The target is a DUF7674 domain-containing protein from Sphingobacterium.

Target sequence: MKKLNRYRAGMYLVFHYREIRLELNQLIRQHNFAGALQAIINYLRSLTADHRVDELCRHIYFVGTLYRRGNHYVRYIIENLFVRSLAGMRRICSPHEWTLVENRLPLSFLEIQWKQQHLFI

Starting minibinder sequence: MSRRERERRQLETAIRQQKRQIAKLDKKIAKAEAKGEKGAAKRKQLEFLREYLQQKVAADEAELRAL

Predicted starting complex, target first:
């Protein structure tokens, strides 16, 4: 099983997100995987605000594949930045839209959200 | 396709996806159970999530019957 480090995962992000590729490429060249994910989060919020739910779901799934394939650092950043950001997208969605998104979330992301919401201390 | 028919298909799709997730959870729960005490905390987390998804299925099935 081949684990993705931040450079390999970052290159997948640059290749996949054509519309923000220049910004992502700069961030990945600076070794800033977290910054690249934040740029993607901002882009996905714009899709959510435009009610482009099917595209949003496809992109969340794509990040889920990076999570599954990523090393410890990649997984940590996705869990604590990307998955945590889904609460903000939920607030933009109508209840119907969020039902569609939640039903298509990778199971690992549902587990992470549930853990994050139900942790004490 | 009519509005009612579209709504029916959307609920059916949601229920199918929720049941798929529950089936995946059942496999993970069985895995955690096989670990015994080491998996007990994980098992409980997964069972709470499963209950949540079951409640969503029940709610969607009720709405489908109301169409």
């Amino acid at each position: 099983m081949k684990k993705l480090n931040r450079y390999r995962a970052g290159m997948y992000l640059v290749f996949h997100y054509r519309e923000i590729r220049l910004e992502l490429n700069q961030l990945i060249r600076q070794h800033n995987f977290a910054g690249a994910l934040q740029a993607i989060i901002n882009y996905l919020r714009s899709l959510t605000a435009d009610h482009r739910v099917d595209e949003l779901c496809r992109h969340i799934y794509f990040v889920g594949t990076l999570y599954r394939r990523g090393n410890h650092y990649v997984r940590y950043i996705i869990e604590n930045l990307f998955v945590r950001s889904l609460a903000g997208m939920r607030r933009i969605c109508s209840p119907h839209e969020w039902t569609l998104v939640e039903n298509r979330l990778p199971l690992s992301f549902l587990e992470i959200q549930w853990k994050q919401q139900h942790l004490f201390i | 396709m009519s509005r009612r028919e579209r709504e029916r298909r959307q609920l059916e799709t949601a229920i199918r996806q929720q049941k798929r997730q529950i089936a995946k959870l059942d496999k993970k729960i069985a895995k955690a159970e096989a670990k015994g005490e080491k998996g007990a905390a994980k098992r409980k987390q997964l069972e709470f999530l499963r209950e949540y998804l079951q409640q969503k299925v029940a709610a969607d099935e009720a709405e489908l019957r109301a169409l």

All structures and binding outcomes described here are computed predictions rather than measurements.

The first step, K28F, replaces a lysine on the binder's first helix that lies against target L107 and E111 and forms a salt bridge with the latter. With the starting design as the baseline, K28F lowers predicted affinity. The variant cannot be placed reliably on the target, so the lost charge pairing is only a plausible cause. The starting design remains the incumbent, the best design so far.

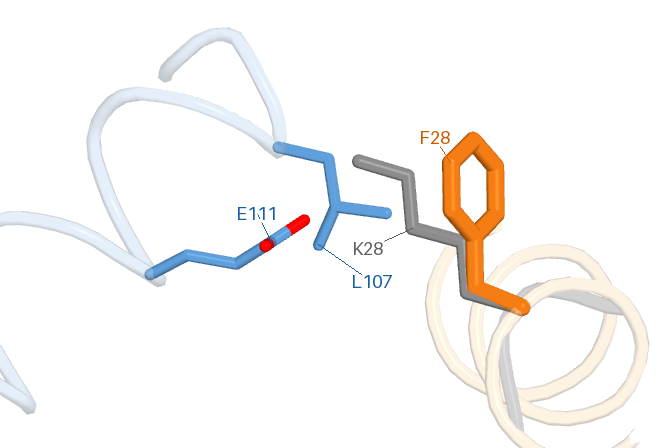
K28F is laid onto the earlier design's pose, with the old side chain in gray, the new one in orange, and target L107 and E111 in blue. These views use one predicted model apiece and draw its polar contacts as dashes; some don't hold up in repeat predictions, and the text doesn't count them.

K28M exchanges the same lysine for a similarly long, flexible but uncharged side chain. With this change, the binder's modelled hold loosens greatly. Again no dependable pose emerges, but the two steps suggest that hydrophobic contact cannot substitute for a positive charge near target E111.

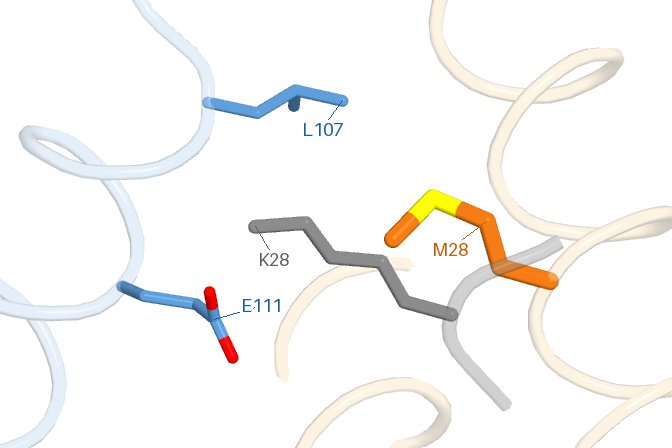
K28M is shown beside target L107 and E111.

L53F enlarges a leucine on the binder's second helix that has no steady contact with the target. Predicted affinity turns out higher, and the variant becomes the incumbent. The ring packs against target L110, probably reaching hydrophobic surface that leucine could not. Elsewhere, binder Q10 meets target H96 and binder Q45 engages target E111, while binder Q18, K28 and Y52 give up some contact.

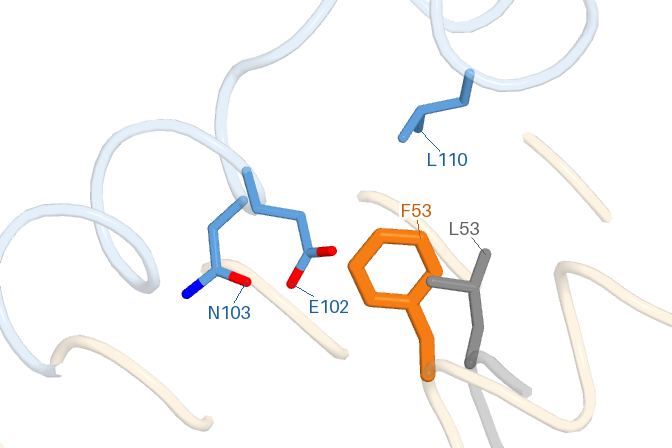
L53F is shown with target E102, N103 and L110.

Q17H alters a first-helix glutamine that rests on target N103. It yields a binder predicted to grip less firmly than the incumbent. The histidine lies against target R104 instead, and binder L49 loses touch with target E111. Although binder K56 gains a hydrogen bond to target N103, the flexible glutamine seems to suit this site better than a ring.

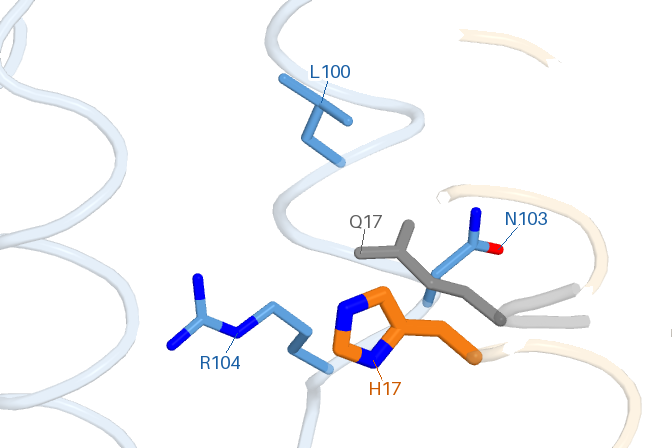
Q17H appears alongside target L100, N103 and R104.

The next change, Q21I, replaces a first-helix glutamine that packs against target N103 and hydrogen-bonds to the target backbone at N103 and L105. As modelled, it appears to enhance binding and is carried forward. Isoleucine keeps the packing without the hydrogen bonds, and binder F53 now also touches target E102. Those bonds may have done little to repay the cost of removing water from a polar amide.

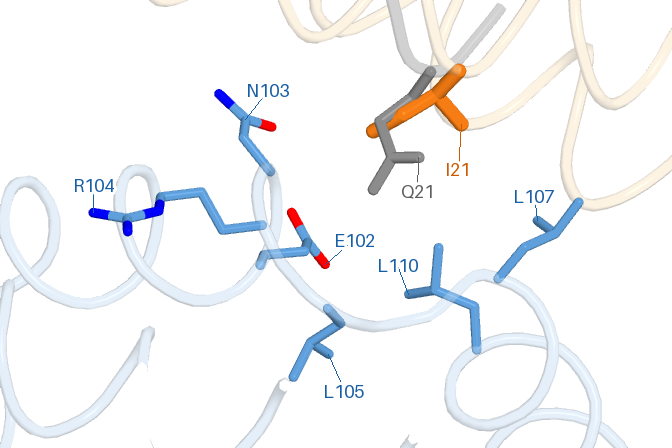
Q21I is shown among target E102, N103, R104, L105, L107 and L110.

Y52N shortens a second-helix tyrosine that both leans on and hydrogen-bonds to target E102. The variant's computed affinity seems lower than the incumbent's. Asparagine, presumably too short, makes no lasting contact, and binder F53 also parts from target E102. A salt bridge from binder K56 to that glutamate apparently does not compensate.

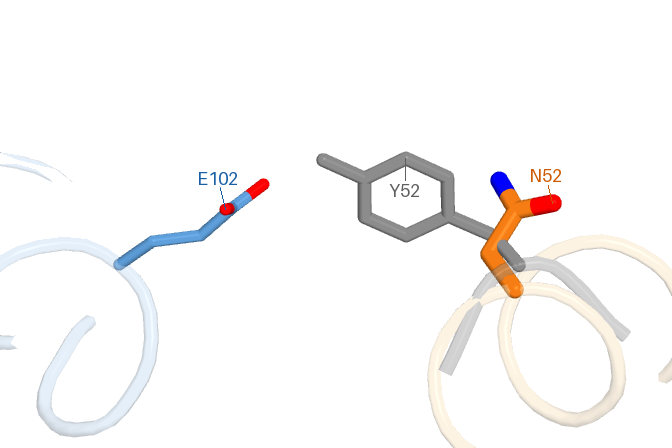
Y52N is shown beside target E102.

Q10Y places an aromatic ring on the first helix, where glutamine touches target H96. Relative to the incumbent, it raises predicted affinity and is retained. Tyrosine spans target H96, T99 and L100 and hydrogen-bonds to T99, while binder E7 gains a hydrogen bond to target H96. A broad ring with a polar tip probably suits this mixed polar and hydrophobic patch.

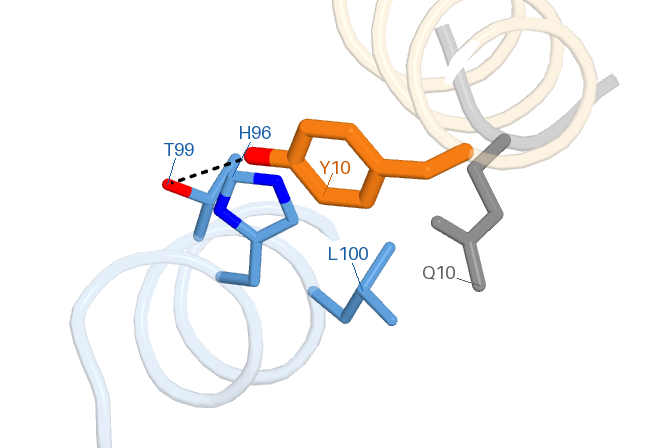
Q10Y appears with target H96, T99 and L100.

A14K lengthens a first-helix alanine that only grazes target T99 and N103. With lysine here, the predicted hold loosens sharply. The lysine settles against target T99, while binder Y10 loses its packing and hydrogen bond there and takes over from binder E7 in bonding to target H96. The long side chain likely crowds the tyrosine out of position.

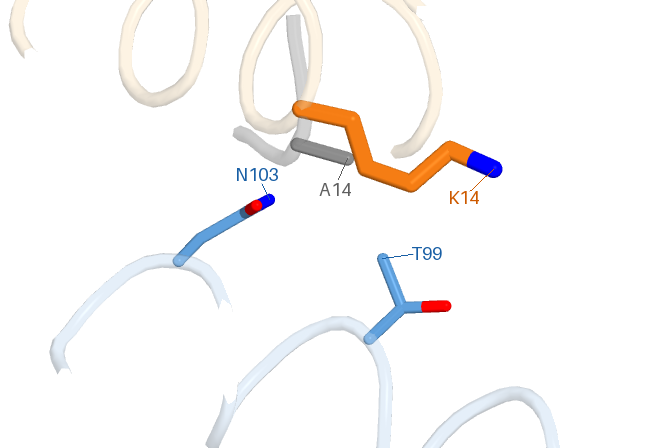
A14K is shown with target T99 and N103.

L46V trims a second-helix leucine that lies against target E111. Computed affinity turns out essentially unchanged, and the incumbent stands. Valine scarcely reaches the glutamate, which suggests that this packing contributes little.

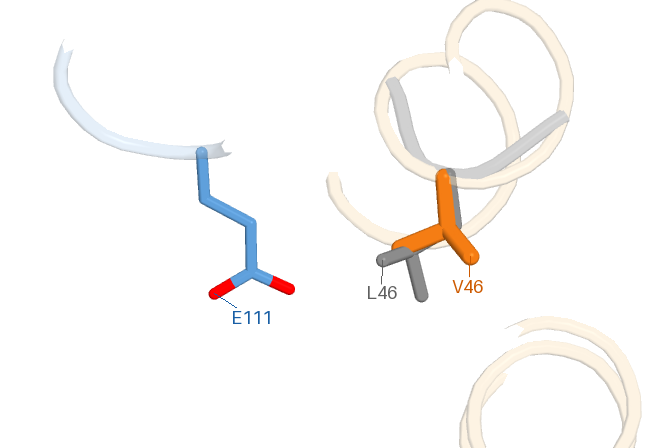
L46V is shown beside target E111.

Q45V replaces a second-helix glutamine that contacts target E111 and W114 and hydrogen-bonds to the E111 backbone. The resulting binder is expected to grip about as firmly as the incumbent and is not adopted. Valine touches both residues, but the hydrogen bond disappears, as does the salt bridge from binder K28 to target E111. That bridge alone may therefore not explain the earlier results at binder position 28.

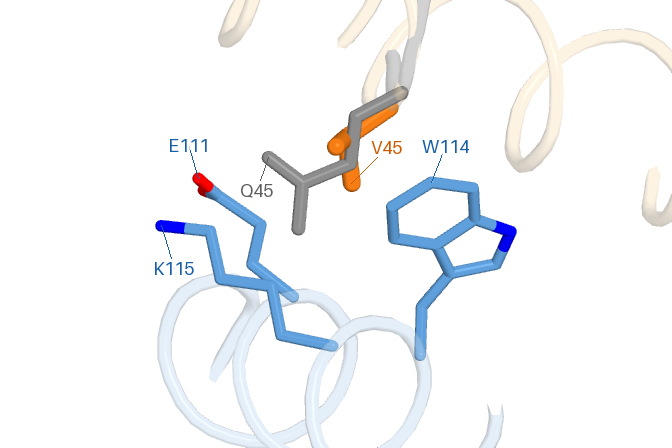
Q45V appears with target E111, W114 and K115.

Q45L puts a larger hydrophobic residue in place of the same glutamine. In the model it appears to leave binding largely unaffected, so glutamine stays. Leucine covers target E111, W114 and K115, with the same polar losses as valine. Nonpolar packing may roughly offset those losses in both variants.

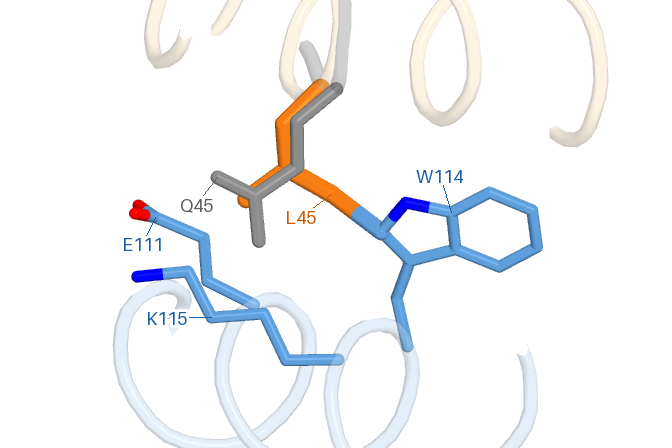
Q45L is shown with target E111, W114 and K115.

F53S removes the binder ring that rests on target E102 and L110. The variant's predicted affinity is far lower than the incumbent's. Its pose is too uncertain for contacts to be assigned, but a small polar serine would presumably leave the hydrophobic surface of target L110 poorly covered.

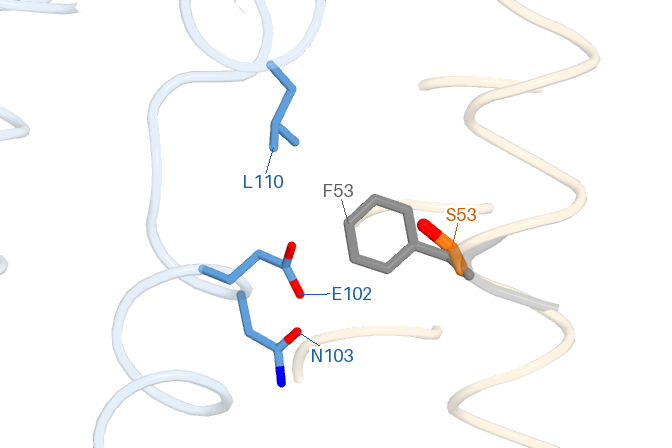
F53S is laid onto the earlier design's pose near target E102, N103 and L110.

F48S makes the same substitution at a second-helix phenylalanine that lies on target W114. It keeps predicted affinity near baseline, and the incumbent is retained. Serine touches and hydrogen-bonds to the tryptophan, which binder L49 and Y52 now also contact as binder Q45 withdraws. Neighbouring side chains thus seem able to stand in for this ring.

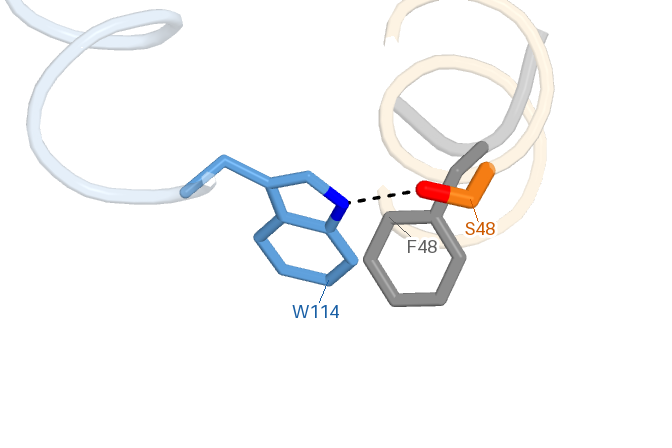
F48S is shown beside target W114.

Y10E introduces a negative charge where the binder's tyrosine covers target H96, T99 and L100. With this change, the modelled hold loosens. Glutamate merely brushes target H96, binder E7 loses its hydrogen bond there, and binder L49 leaves target L110. Loss of the ring's broad contact is the likeliest cause.

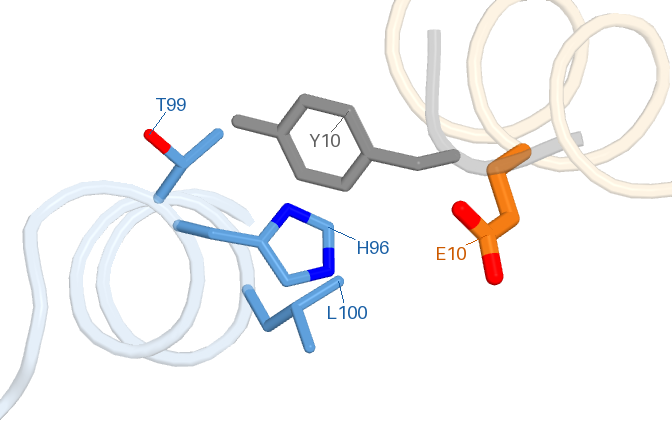
Y10E appears with target H96, T99 and L100.

Q18H alters another first-helix glutamine that sits against target N103. Predicted affinity turns out much lower. No trustworthy pose is available to explain this, although a rigid ring may fit poorly where the flexible amide sat.

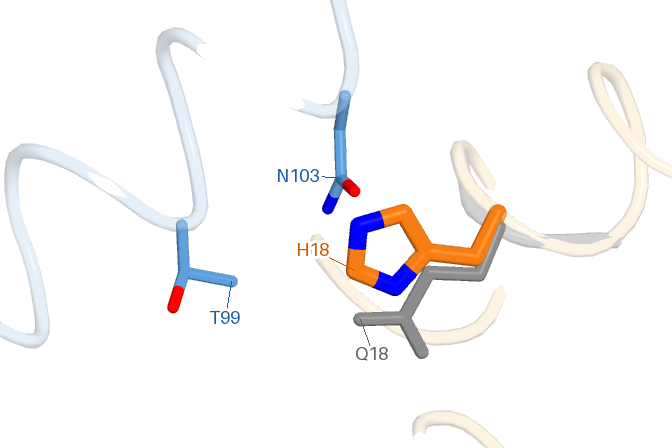
Q18H is laid onto the earlier design's pose near target T99 and N103.

F48E swaps the binder's phenylalanine on target W114 for an acidic residue. It yields a binder predicted to grip about as firmly as the incumbent, which stays in place. Glutamate still lies against the tryptophan, and the surrounding contacts shift as they do with serine, including a new one between binder I21 and target L110. An aromatic residue again seems dispensable here.

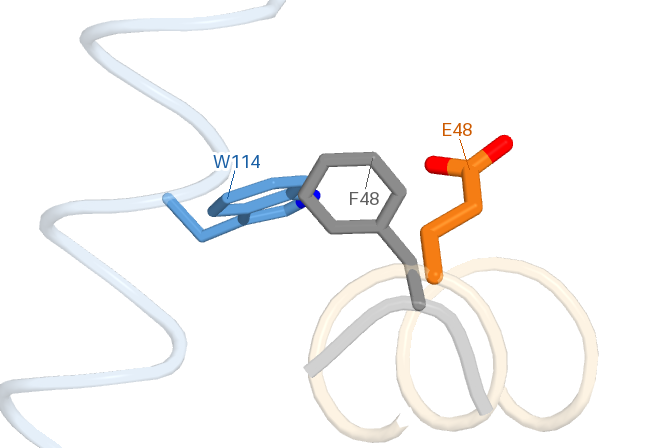
F48E is shown beside target W114.

F53I substitutes a branched aliphatic side chain for the ring that contacts target E102 and L110. As modelled, it appears to impair binding. Isoleucine hardly reaches target L110, and contacts rearrange elsewhere, with binder Q18 leaving target N103 and binder Q45 leaving target E111. As with the original leucine, hydrophobicity without sufficient reach seems inadequate.

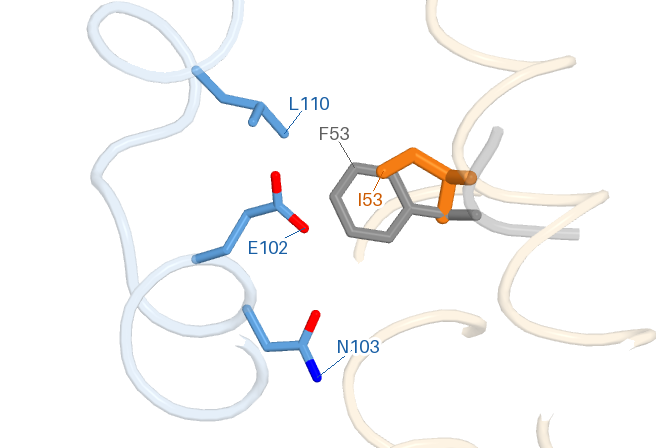
F53I appears with target E102, N103 and L110.

F53R replaces the same ring with a long, positively charged side chain. This variant's computed affinity seems far lower than the incumbent's. Arginine packs against target E102, forms a salt bridge with it and hydrogen-bonds to target N103, but the binder sits in a different pose and the arginine does not touch target L110. The polar contacts apparently cannot replace the aromatic packing.

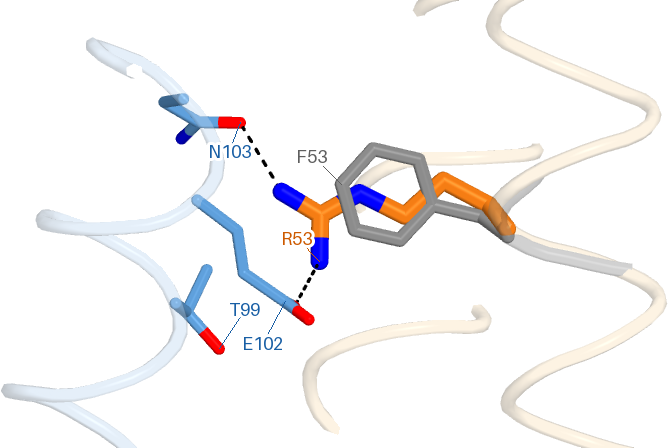
F53R is shown with target T99, E102 and N103, with the old binder laid onto the new pose.

The best design overall is Q10Y+Q21I+L53F, which has a confidently modelled interface and is predicted to bind far better than the starting design.

Its sequence is: MSRRERERRYLETAIRQQKRIIAKLDKKIAKAEAKGEKGAAKRKQLEFLREYFQQKVAADEAELRAL

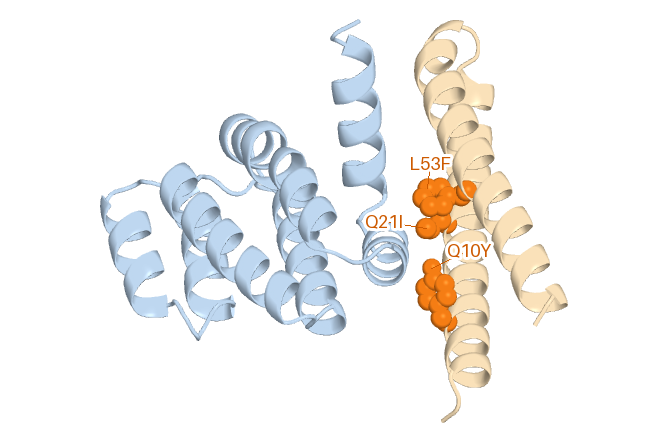
The whole final complex is shown with the target in pale blue, the binder in pale orange, and the side chains that differ from the start as orange spheres.

For this target, the predictions favor a binder whose two helices cover the largely helical surface from target H96 to W114. At binder position 53 they favor phenylalanine, which reaches target L110 and E102, over aliphatic, small polar or positively charged residues. Tyrosine is preferred at binder position 10, against target H96, T99 and L100, and at position 52, against target E102, in each case combining packing with a hydrogen bond. Around target N103, the preferred binder residues are isoleucine at 21, glutamine at 17 and 18, and a small alanine at 14. Lysine is favored at binder position 28, beside target L107 and E111.

Binder positions 45, 46 and 48 accept the substitutions tried with little predicted effect. The predictions argue against a long, charged residue at 14, histidine at 17 or 18, hydrophobic replacements at 28, and removal of the rings at 10, 52 and 53, even where a new salt bridge forms in exchange.